# Sequence Changes in a Nanobody Against a YCII-Related Domain Protein

A helical proline flanked by valines marks the center of this site on the YCII-related domain-containing protein from Phycisphaerales bacterium. Every statement about binding below comes from computed structure models, not from laboratory measurement. The binder is a nanobody, and both chains are numbered sequentially from their first residue, not by an antibody scheme.

Target sequence: MKFVILLEKTASPDAFQAVVPDHVAYMDDLHRRGALIAGGPFQDGRGGMVIIEAGDAAAARAIAQADPFIARGVETYSLRTWMVLTPVGPELLTRDGT

Starting nanobody sequence: QVKLQQSGGGLVQPGGSLRLSCAASESLSKVLGAGWYRQAPGNQRELVATIFSDGEIFYADSVKGRFTISRDNAKNTVYLQMNNLEPGDTAVYYCNLRVRVSRFGTFEYWGQGTQVTVSS

Computed backbone of the complex, before any changes:
């Protein structure tokens, strides 16, 4: 099942930036486990979105709560189950081809 | 660590112009985006303009047609040309760089801020 984690920054820029390396390591771990579908910050600089694969809502919640951004209190989140209706094209990857 | 040094703010009458500059201590060729934000007293910091790595540009509706963002990669500098200034443009303006640190994350760097005051 697909889930959307919507993140909202709650900390100063310095406090948030101090957590980024731990978050990067956690995202890499999710990617290696096949749980990370997509993710990145919003252009307004106020948060981001992470799309995950999980077996159920409880598993998805555990994934969200283990994110260092959430666990260390520099972001809050909401979690929603997402029905993917449209085909996923190559344009979803990134603007710079990564 | 990227450092951003801003210049070019000040006091101007309505209808006037200012040019803001933001010099980066490192190459702009690696940034995902460079932009300008502003914060008036009592308000949240808001996005004004962004120039992305592929050269696409975003403007907030409130500044479209009056403001122009540009960059000079040789000088590692981002500019904001502000024309036809209005009292509502009064704010502290911050430049921002977003830099990729891995395929899973970015860092953001902020300039020190520069005051722009538009008053009759």
């Amino acid at each position: 099942m697909k889930f959307v984690i919507l993140l909202e920054k709650t900390a100063s820029p310095d406090a948030f930036q101090a957590v980024v390396p731990d978050h990067v390591a956690y995202m890499d771990d999710l990617h290696r486990r096949g749980a990370l579908i997509a993710g990145g910050p919003f252009q307004d600089g106020r948060g981001g979105m992470v799309i995950i694969e999980a077996g159920d809502a409880a598993a998805a919640r555990a994934i969200a709560q283990a994110d260092p951004f959430i666990a260390r209190g520099v972001e809050t989140y909401s979690l929603r189950t997402w029905m993917v209706l449209t085909p996923v094209g190559p344009e979803l990857l990134t603007r710079d081809g990564t | 660590q990227v450092k951003l040094q801003q210049s070019g703010g000040g006091l101007v009458q309505p209808g006037g112009s200012l040019r803001l500059s933001c010099a980066a201590s490192e190459s702009l060729s690696k940034v995902l985006g460079a932009g300008w934000y502003r914060q008036a007293p009592g308000n949240q910091r808001e996005l004004v303009a962004t120039i992305f790595s592929d050269g696409e540009i975003f403007y907030a509706d409130s500044v479209k047609g009056r403001f122009t963002i540009s960059r000079d990669n040789a000088k590692n500098t981002v500019y904001l040309q502000m024309n036809n200034l209005e009292p509502g443009d009064t704010a502290v303006y911050y430049c921002n760089l977003r830099v990729r640190v891995s395929r899973f994350g970015t860092f953001e760097y902020w300039g020190q801020g520069t005051q722009v005051t538009v008053s009759s």

The proline is target Pro21. Around it, Gln17, Val20, Val24, Met27, Asp28 and His31 form a largely greasy helical face with a few polar points. Nearby are Lys9 on a strand and a loop running from Phe42 to Arg46.

In the starting model, the nanobody met the helix mainly through its third binding loop, CDR3. Binder Phe104 packed on Val24, Met27, Asp28, His31 and Leu36, while binder Phe107 covered Gln17, Val20 and Pro21. Binder Glu108 paired with Lys9 and also made a backbone hydrogen bond to Gln17. Binder Arg98 reached Pro41, Phe42 and Gln43, and framework residues Tyr37 and Gln44 touched the loop. This design was the first baseline.

## 1. Thr50Leu + Phe107Trp + Glu108Asp

This combination was predicted to bind far worse than the baseline, which stayed in place. Thr50, beside CDR2, had no steady target contact, whereas Phe107 and Glu108 in CDR3 both touched the helix. The model gave no trustworthy placement for the variant, so its new contacts cannot be read. Leucine is greasier and bulkier than threonine and may have disturbed the binder locally, but this round could not separate the three changes.

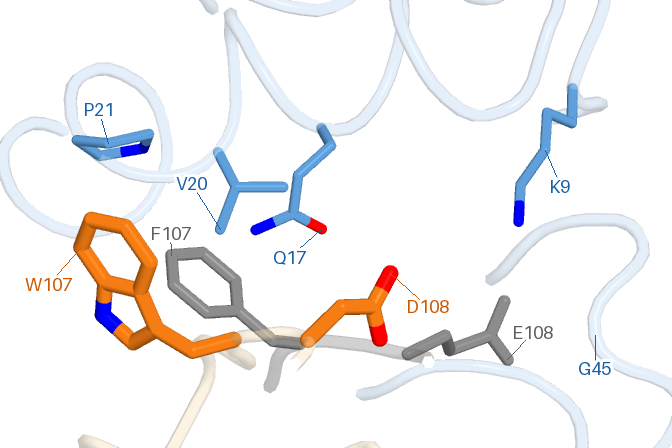
The old side chains are gray, the new ones orange and the target blue: Phe107Trp and Glu108Asp near target Lys9, Gln17, Val20, Pro21 and Gly45. Throughout, dashed lines are the polar contacts of just the one model drawn; the text counts only contacts that most of the models share.

## 2. Ala34Lys + Phe107Trp + Glu108Asp

The modelled interface improved, and this design became the new baseline. Trp107 still packed on target Gln17 and Val20, though its contact with Pro21 was lost. Asp108 kept the backbone hydrogen bond to Gln17 but gave up the salt bridge with Lys9. Lys34, in CDR1, had no steady target contact, as alanine had not. Elsewhere, binder Leu47 gained packing on Asp44 and Arg98 lost its hydrogen bond to Gln43. Tryptophan's larger aromatic surface probably suited the helix. Since round 1 contained the same CDR3 pair, that pair alone does not account for the earlier failure.

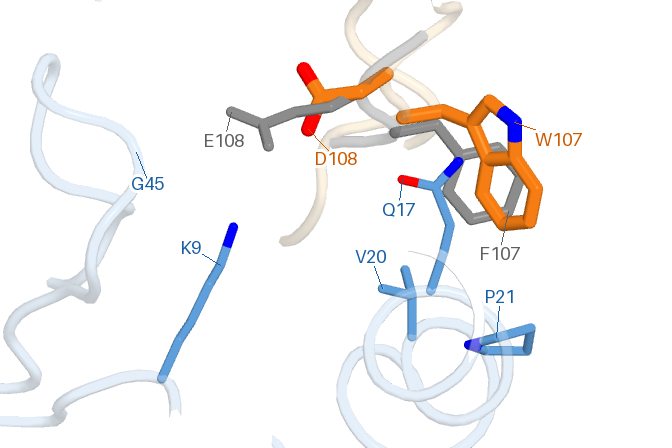
Phe107Trp and Glu108Asp are shown with target Lys9, Gln17, Val20, Pro21 and Gly45.

## 3. Phe52Leu + Val101Phe

The calculation favored this pair, which was carried forward as the baseline. In CDR2, Leu52 kept the packing on target Gln43 that Phe52 had made. In CDR3, Val101 had lacked a steady target contact, but Phe101 packed on Pro21 and Val24. The added greasy, aromatic surface is a likely reason for the gain, although the two changes were not tested apart.

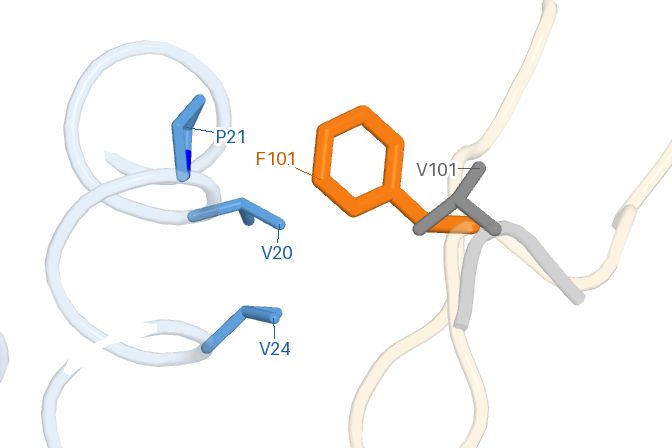
Val101Phe is shown beside target Val20, Pro21 and Val24.

## 4. Phe104Asp + Asp108Leu

Binding was predicted to diminish greatly, so the baseline was unchanged. Phe104 had filled a broad patch made by target Val24, Met27, Asp28, His31 and Leu36. Aspartate is small and negatively charged, a poor match for the greasy part of that patch and for nearby acidic Asp28. Asp108 had contributed a backbone hydrogen bond to Gln17. The variant could not be placed reliably, and the share of harm due to each change is unknown.

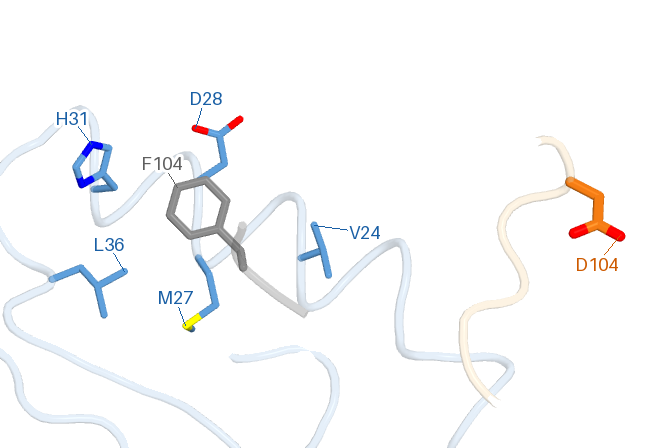
Phe104Asp, laid onto the earlier design's pose, is shown with target Val24, Met27, Asp28, His31 and Leu36.

## 5. Gly105Val + Asp108Ile

These changes were expected to hurt binding severely, and the baseline held. Gly105 sat in CDR3 with only a light touch on target Val24, next to the heavily buried Phe104. Valine adds bulk where there had been no side chain, which may have crowded the loop. Isoleucine also replaced a charged residue with a greasy one at position 108, near Gln17. With no dependable pose, the two effects remain tangled.

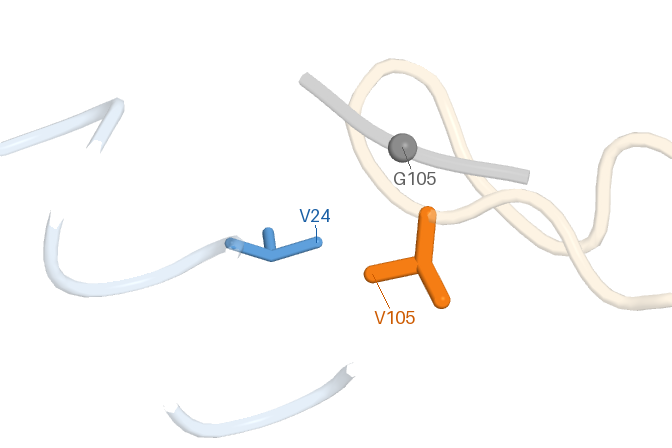
Gly105Val, laid onto the earlier design's pose, is shown with target Val24.

## 6. Arg98Asn + Phe101Ser + Thr106Trp

The calculation strongly disfavored this triple change, leaving the baseline as it was. Arg98 had stood near target Lys9, a pairing of like charges, so removing its charge might have seemed helpful. Against that, Phe101 had packed on Pro21 and Val24, and serine is too small and polar to replace that surface. Thr106 had made only slight contact with Val20 and Pro41 before the much larger tryptophan took its place. The model settled on no clear binding arrangement, so no single change can be blamed.

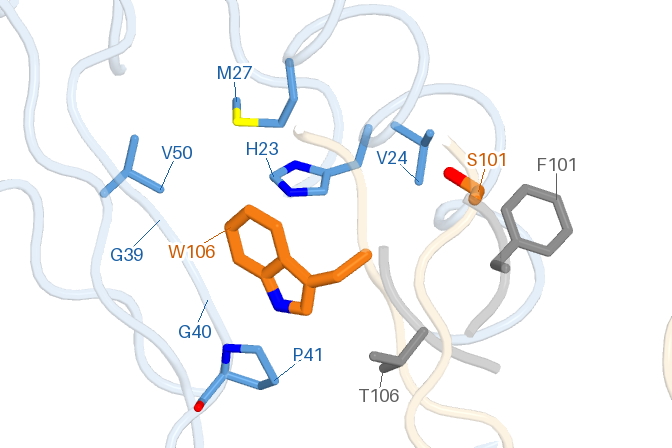
Thr106Trp and Phe101Ser are shown near target His23, Val24, Met27, Gly39, Gly40, Pro41 and Val50.

## 7. Phe58Ala + Phe101Gly + Gly105Glu

The modelled interface deteriorated sharply, and the baseline was retained. Phe58, in CDR2, had no steady target contact. Phe101 did, against Pro21 and Val24, and glycine offers no side chain to maintain it. At Gly105, glutamate introduced both size and charge beside greasy Val24. Those losses are plausible causes, but the pose was too uncertain to apportion them.

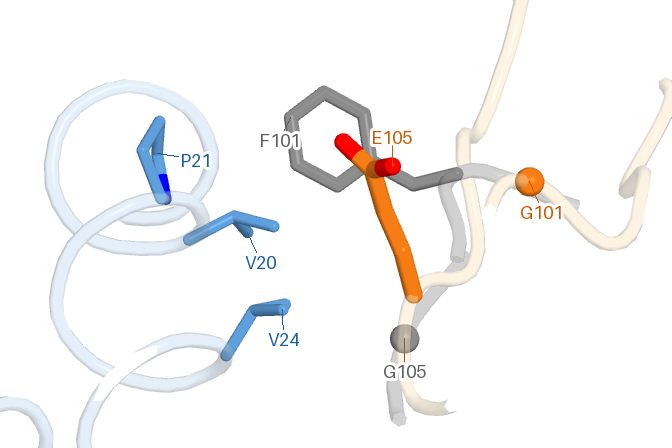
Phe101Gly and Gly105Glu are shown with target Val20, Pro21 and Val24.

## 8. Arg98Met + Thr106Ala + Trp107Tyr

This variant was predicted to bind far worse, and it did not replace the baseline. Here the new contacts could be read. Met98 packed on target Pro41 in place of arginine's unfavorable closeness to Lys9. Ala106 kept a faint touch on Val20 but lost the one on Pro41. Tyr107 held Val20 and Pro21 but dropped Gln17, and Phe101 lost Pro21. New contacts from binder Thr50 and Phe58 to Gln43 did not compensate. The smaller aromatic surface at 107 may have mattered, but the contacts only partly explain so large a drop.

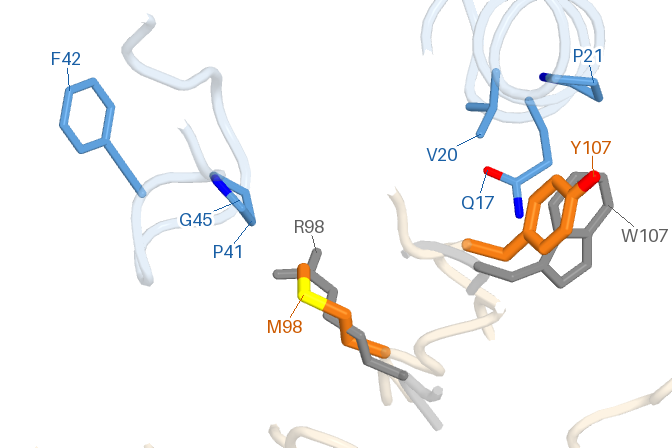
Trp107Tyr and Arg98Met are shown near target Gln17, Val20, Pro21, Pro41, Phe42 and Gly45.

## 9. Gly33Ser + Trp107Tyr + Asp108Glu

A large loss of binding was predicted, so the baseline stood. Glu108 regained a salt bridge with target Lys9 and kept the backbone hydrogen bond to Gln17. Arg98 also recovered contacts with Pro41 and Phe42, while Ser33 in CDR1 brushed Gln43. On the other side, Tyr107 no longer packed on Pro21, and Leu52 lost Gln43. The listed gains and losses do not clearly explain the size of the drop; evidently a restored charge pair was not enough.

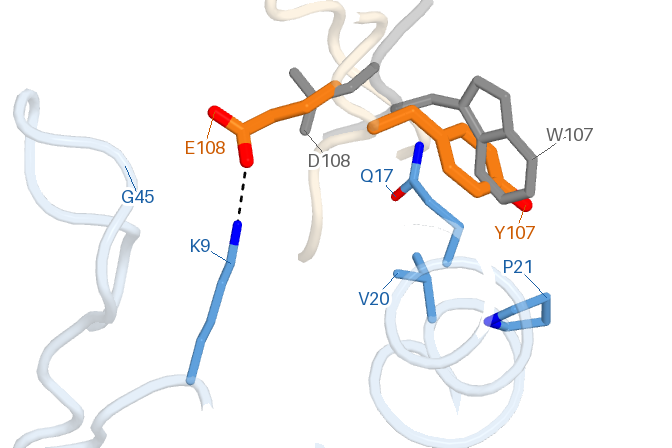
Trp107Tyr and Asp108Glu are shown with target Lys9, Gln17, Val20, Pro21 and Gly45.

## 10. Phe104Val + Trp107Tyr

Both changes together were expected to hurt binding badly, and the baseline was kept. Valine is greasy, like phenylalanine, but much smaller and not aromatic. It probably could not cover the patch from target Val24 to Leu36 that Phe104 had filled. Tyrosine replaced the tryptophan resting on Gln17, Val20 and Pro21. No settled pose emerged, so the two contributions cannot be divided.

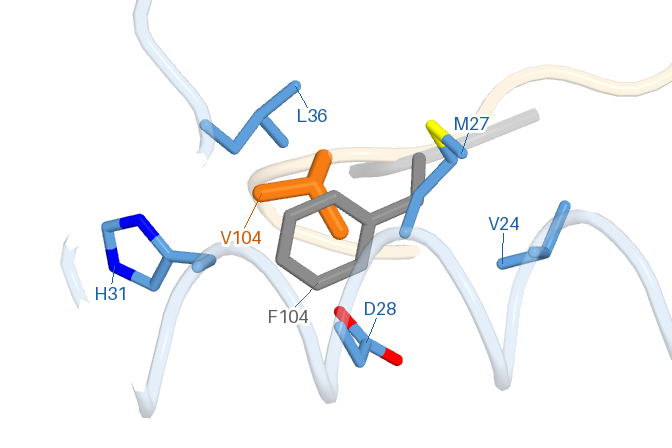
Phe104Val is shown with target Val24, Met27, Asp28, His31 and Leu36.

## 11. Phe104Arg + Thr106Val

The calculation disfavored this pair by a wide margin, and the baseline did not move. Arginine is long enough to reach across a surface, and acidic Asp28 was nearby, yet its charge fits poorly against target Val24, Met27 and Leu36. Val106 replaced a threonine that had only grazed Val20 and Pro41. The binding arrangement was not resolved with confidence, so the part played by valine is unknown.

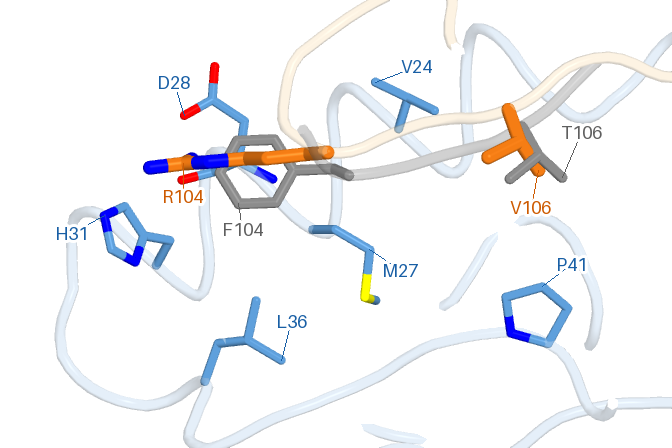
Phe104Arg and Thr106Val, laid onto the earlier design's pose, are shown with target Val24, Met27, Asp28, His31, Leu36 and Pro41.

## 12. Thr106Ile + Trp107Tyr

Predicted binding was far weaker than the baseline's, and the pair was dropped. Isoleucine is larger and greasier than Thr106, which had lain lightly against target Val20 and Pro41. Next to it, tyrosine took over from the tryptophan that covered Gln17, Val20 and Pro21. Less aromatic surface at 107 may have contributed, but without a reliable pose the cause stays open.

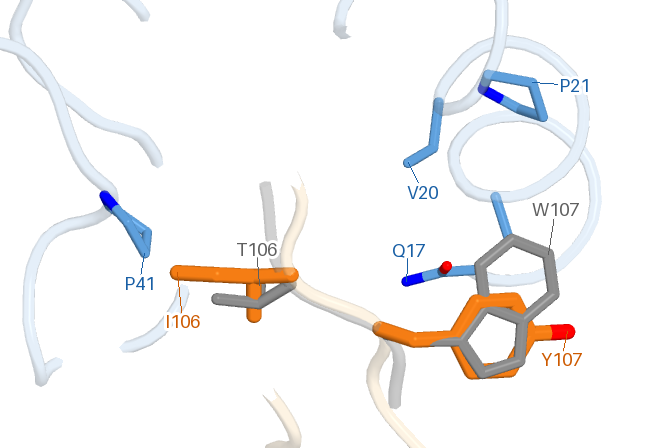
Trp107Tyr and Thr106Ile are shown with target Gln17, Val20, Pro21 and Pro41.

## 13. Thr106Phe + Trp107Gln

The modelled interface deteriorated markedly, and the baseline remained. This round moved the aromatic group one position along CDR3: Phe106 replaced a small threonine, and Gln107 replaced the broad tryptophan over target Gln17, Val20 and Pro21. Glutamine is polar and lacks an aromatic ring, so it was probably a poor substitute there. The model found no firm placement, and the two changes were not separated.

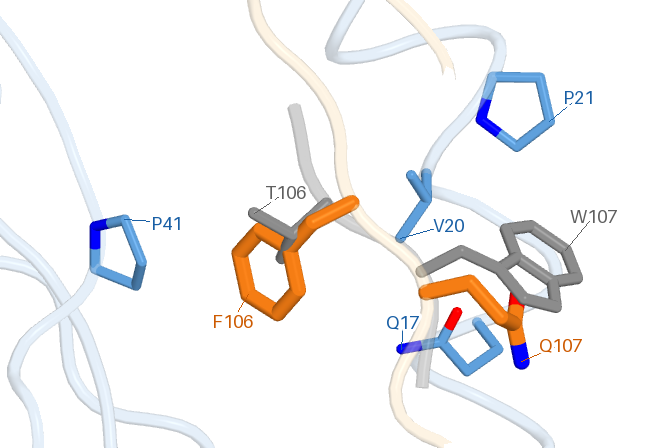
Trp107Gln and Thr106Phe are shown with target Gln17, Val20, Pro21 and Pro41.

## 14. Thr106Ala + Trp107Tyr

This pair was predicted to diminish binding greatly, so the baseline carried on. It repeated two changes from round 8 without Arg98Met, showing that the methionine was not needed for a large loss. Ala106 lost its light touch on target Pro41, and Tyr107 lost Pro21 while keeping Gln17 and Val20. Binder Tyr37, Gln44 and Arg98 gained contacts with Gln43, Arg46 and Pro41, but Leu52 lost Gln43. The reduced contact at Pro21 may have weighed more, though the contacts leave this uncertain.

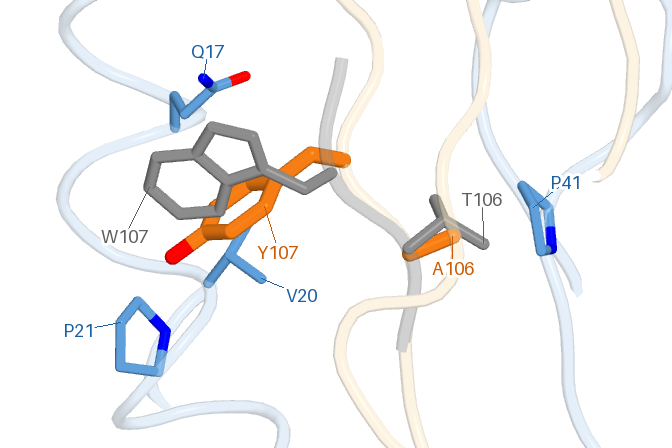
Trp107Tyr and Thr106Ala are shown with target Gln17, Val20, Pro21 and Pro41.

## 15. Leu52Val + Asp108Leu

A severe loss was predicted, and the baseline was not replaced. Leu52 had packed on target Gln43 from CDR2, and valine is slightly smaller. At position 108, leucine replaced a charged, water-friendly side chain with a greasy one, a plausible source of trouble beside polar Gln17. The pose was too uncertain to show which change mattered more.

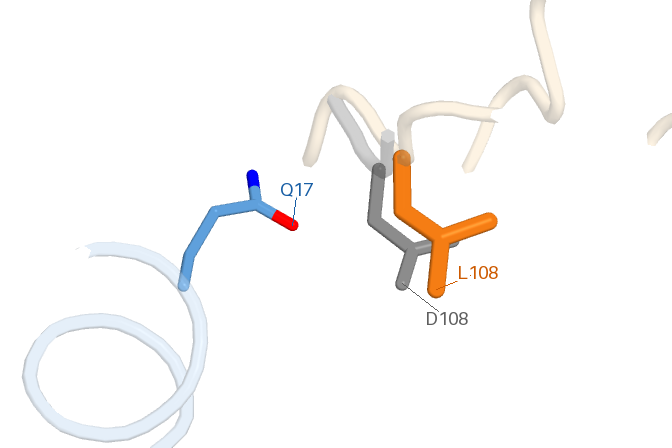
Asp108Leu, laid onto the earlier design's pose, is shown with target Gln17.

## 16. Phe101Trp + Asp108Ser

This combination was expected to hurt binding strongly, leaving the baseline intact. Tryptophan is aromatic like Phe101 but larger, and it may not have fitted the space beside target Pro21 and Val24. Serine kept polarity at 108 but removed the negative charge. Neither effect could be isolated, and no dependable pose was available to check them.

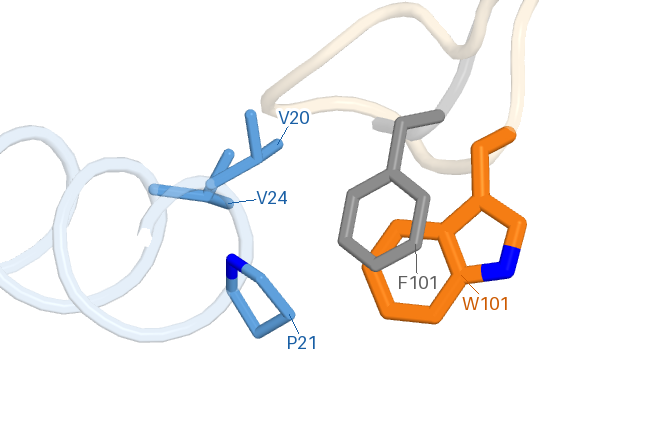
Phe101Trp, laid onto the earlier design's pose, is shown with target Val20, Pro21 and Val24.

## 17. Leu28Val + Ser102Arg

Binding was predicted to be better, and this design became the baseline. Val28, in CDR1, made no steady target contact, just as leucine had not. In CDR3, Ser102 had scarcely met target Val24, while Arg102 packed on it. Neighboring binder Arg103 gained a salt bridge with Asp28, and Phe101 added Val20 to its contacts. Phe104 gave up Val24 but kept the rest of its patch. The new charge pair and wider packing probably helped, though the two changes were made together.

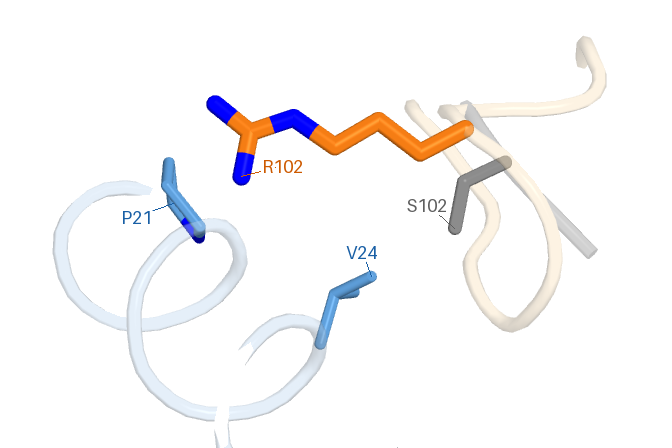
Ser102Arg is shown with target Pro21 and Val24.

## The final design

The design from round 17 was the overall best, with predicted binding far better than that of the starting nanobody and a confidently modelled interface.

Final nanobody sequence: QVKLQQSGGGLVQPGGSLRLSCAASESVSKVLGKGWYRQAPGNQRELVATILSDGEIFYADSVKGRFTISRDNAKNTVYLQMNNLEPGDTAVYYCNLRVRFRRFGTWDYWGQGTQVTVSS

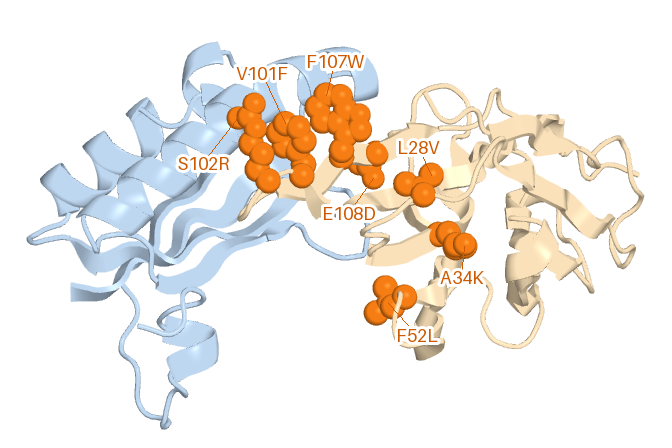
The whole final complex is shown with the target pale blue, the binder pale orange and the side chains that differ from the start as orange spheres.

## What this target wants from a binder

The predictions favor a CDR3 that lays aromatic side chains along the target helix. In the final model, binder Phe101 covered Val20, Pro21 and Val24; Phe104 covered Met27, Asp28, His31 and Leu36; and Trp107 covered Gln17, Val20 and Pro21. Position 104 appears to need a large, greasy aromatic: aspartate, valine and arginine all accompanied large losses. At 101, phenylalanine came with a gain, whereas serine, glycine and tryptophan came with losses. At 107, tryptophan was in every improved design, while tyrosine and glutamine were not. Each of these substitutions had company, so the preferences are strong suggestions, not isolated effects.

Charge appears useful at the edge of the greasy surface. Arg103 paired with target Asp28, and Arg102 packed on Val24. Framework residues gave support around the loop: Glu46 paired with target Arg46, Leu47 packed on Asp44, and Gln44 hydrogen-bonded to the backbone of Lys9.

Asp108 is worth keeping in this setting, where its backbone hydrogen-bonded to Gln17. Leucine, isoleucine, serine and glutamate there all coincided with large losses, although glutamate had served in the starting design and even regained its salt bridge with Lys9 in round 9.

The predictions advise caution with Gly105, where valine and glutamate both fared badly, and with Thr106, where no tested replacement, small or large, was favored. Because those changes also came in combinations, the safest reading is to leave both residues alone while the aromatic contacts are preserved.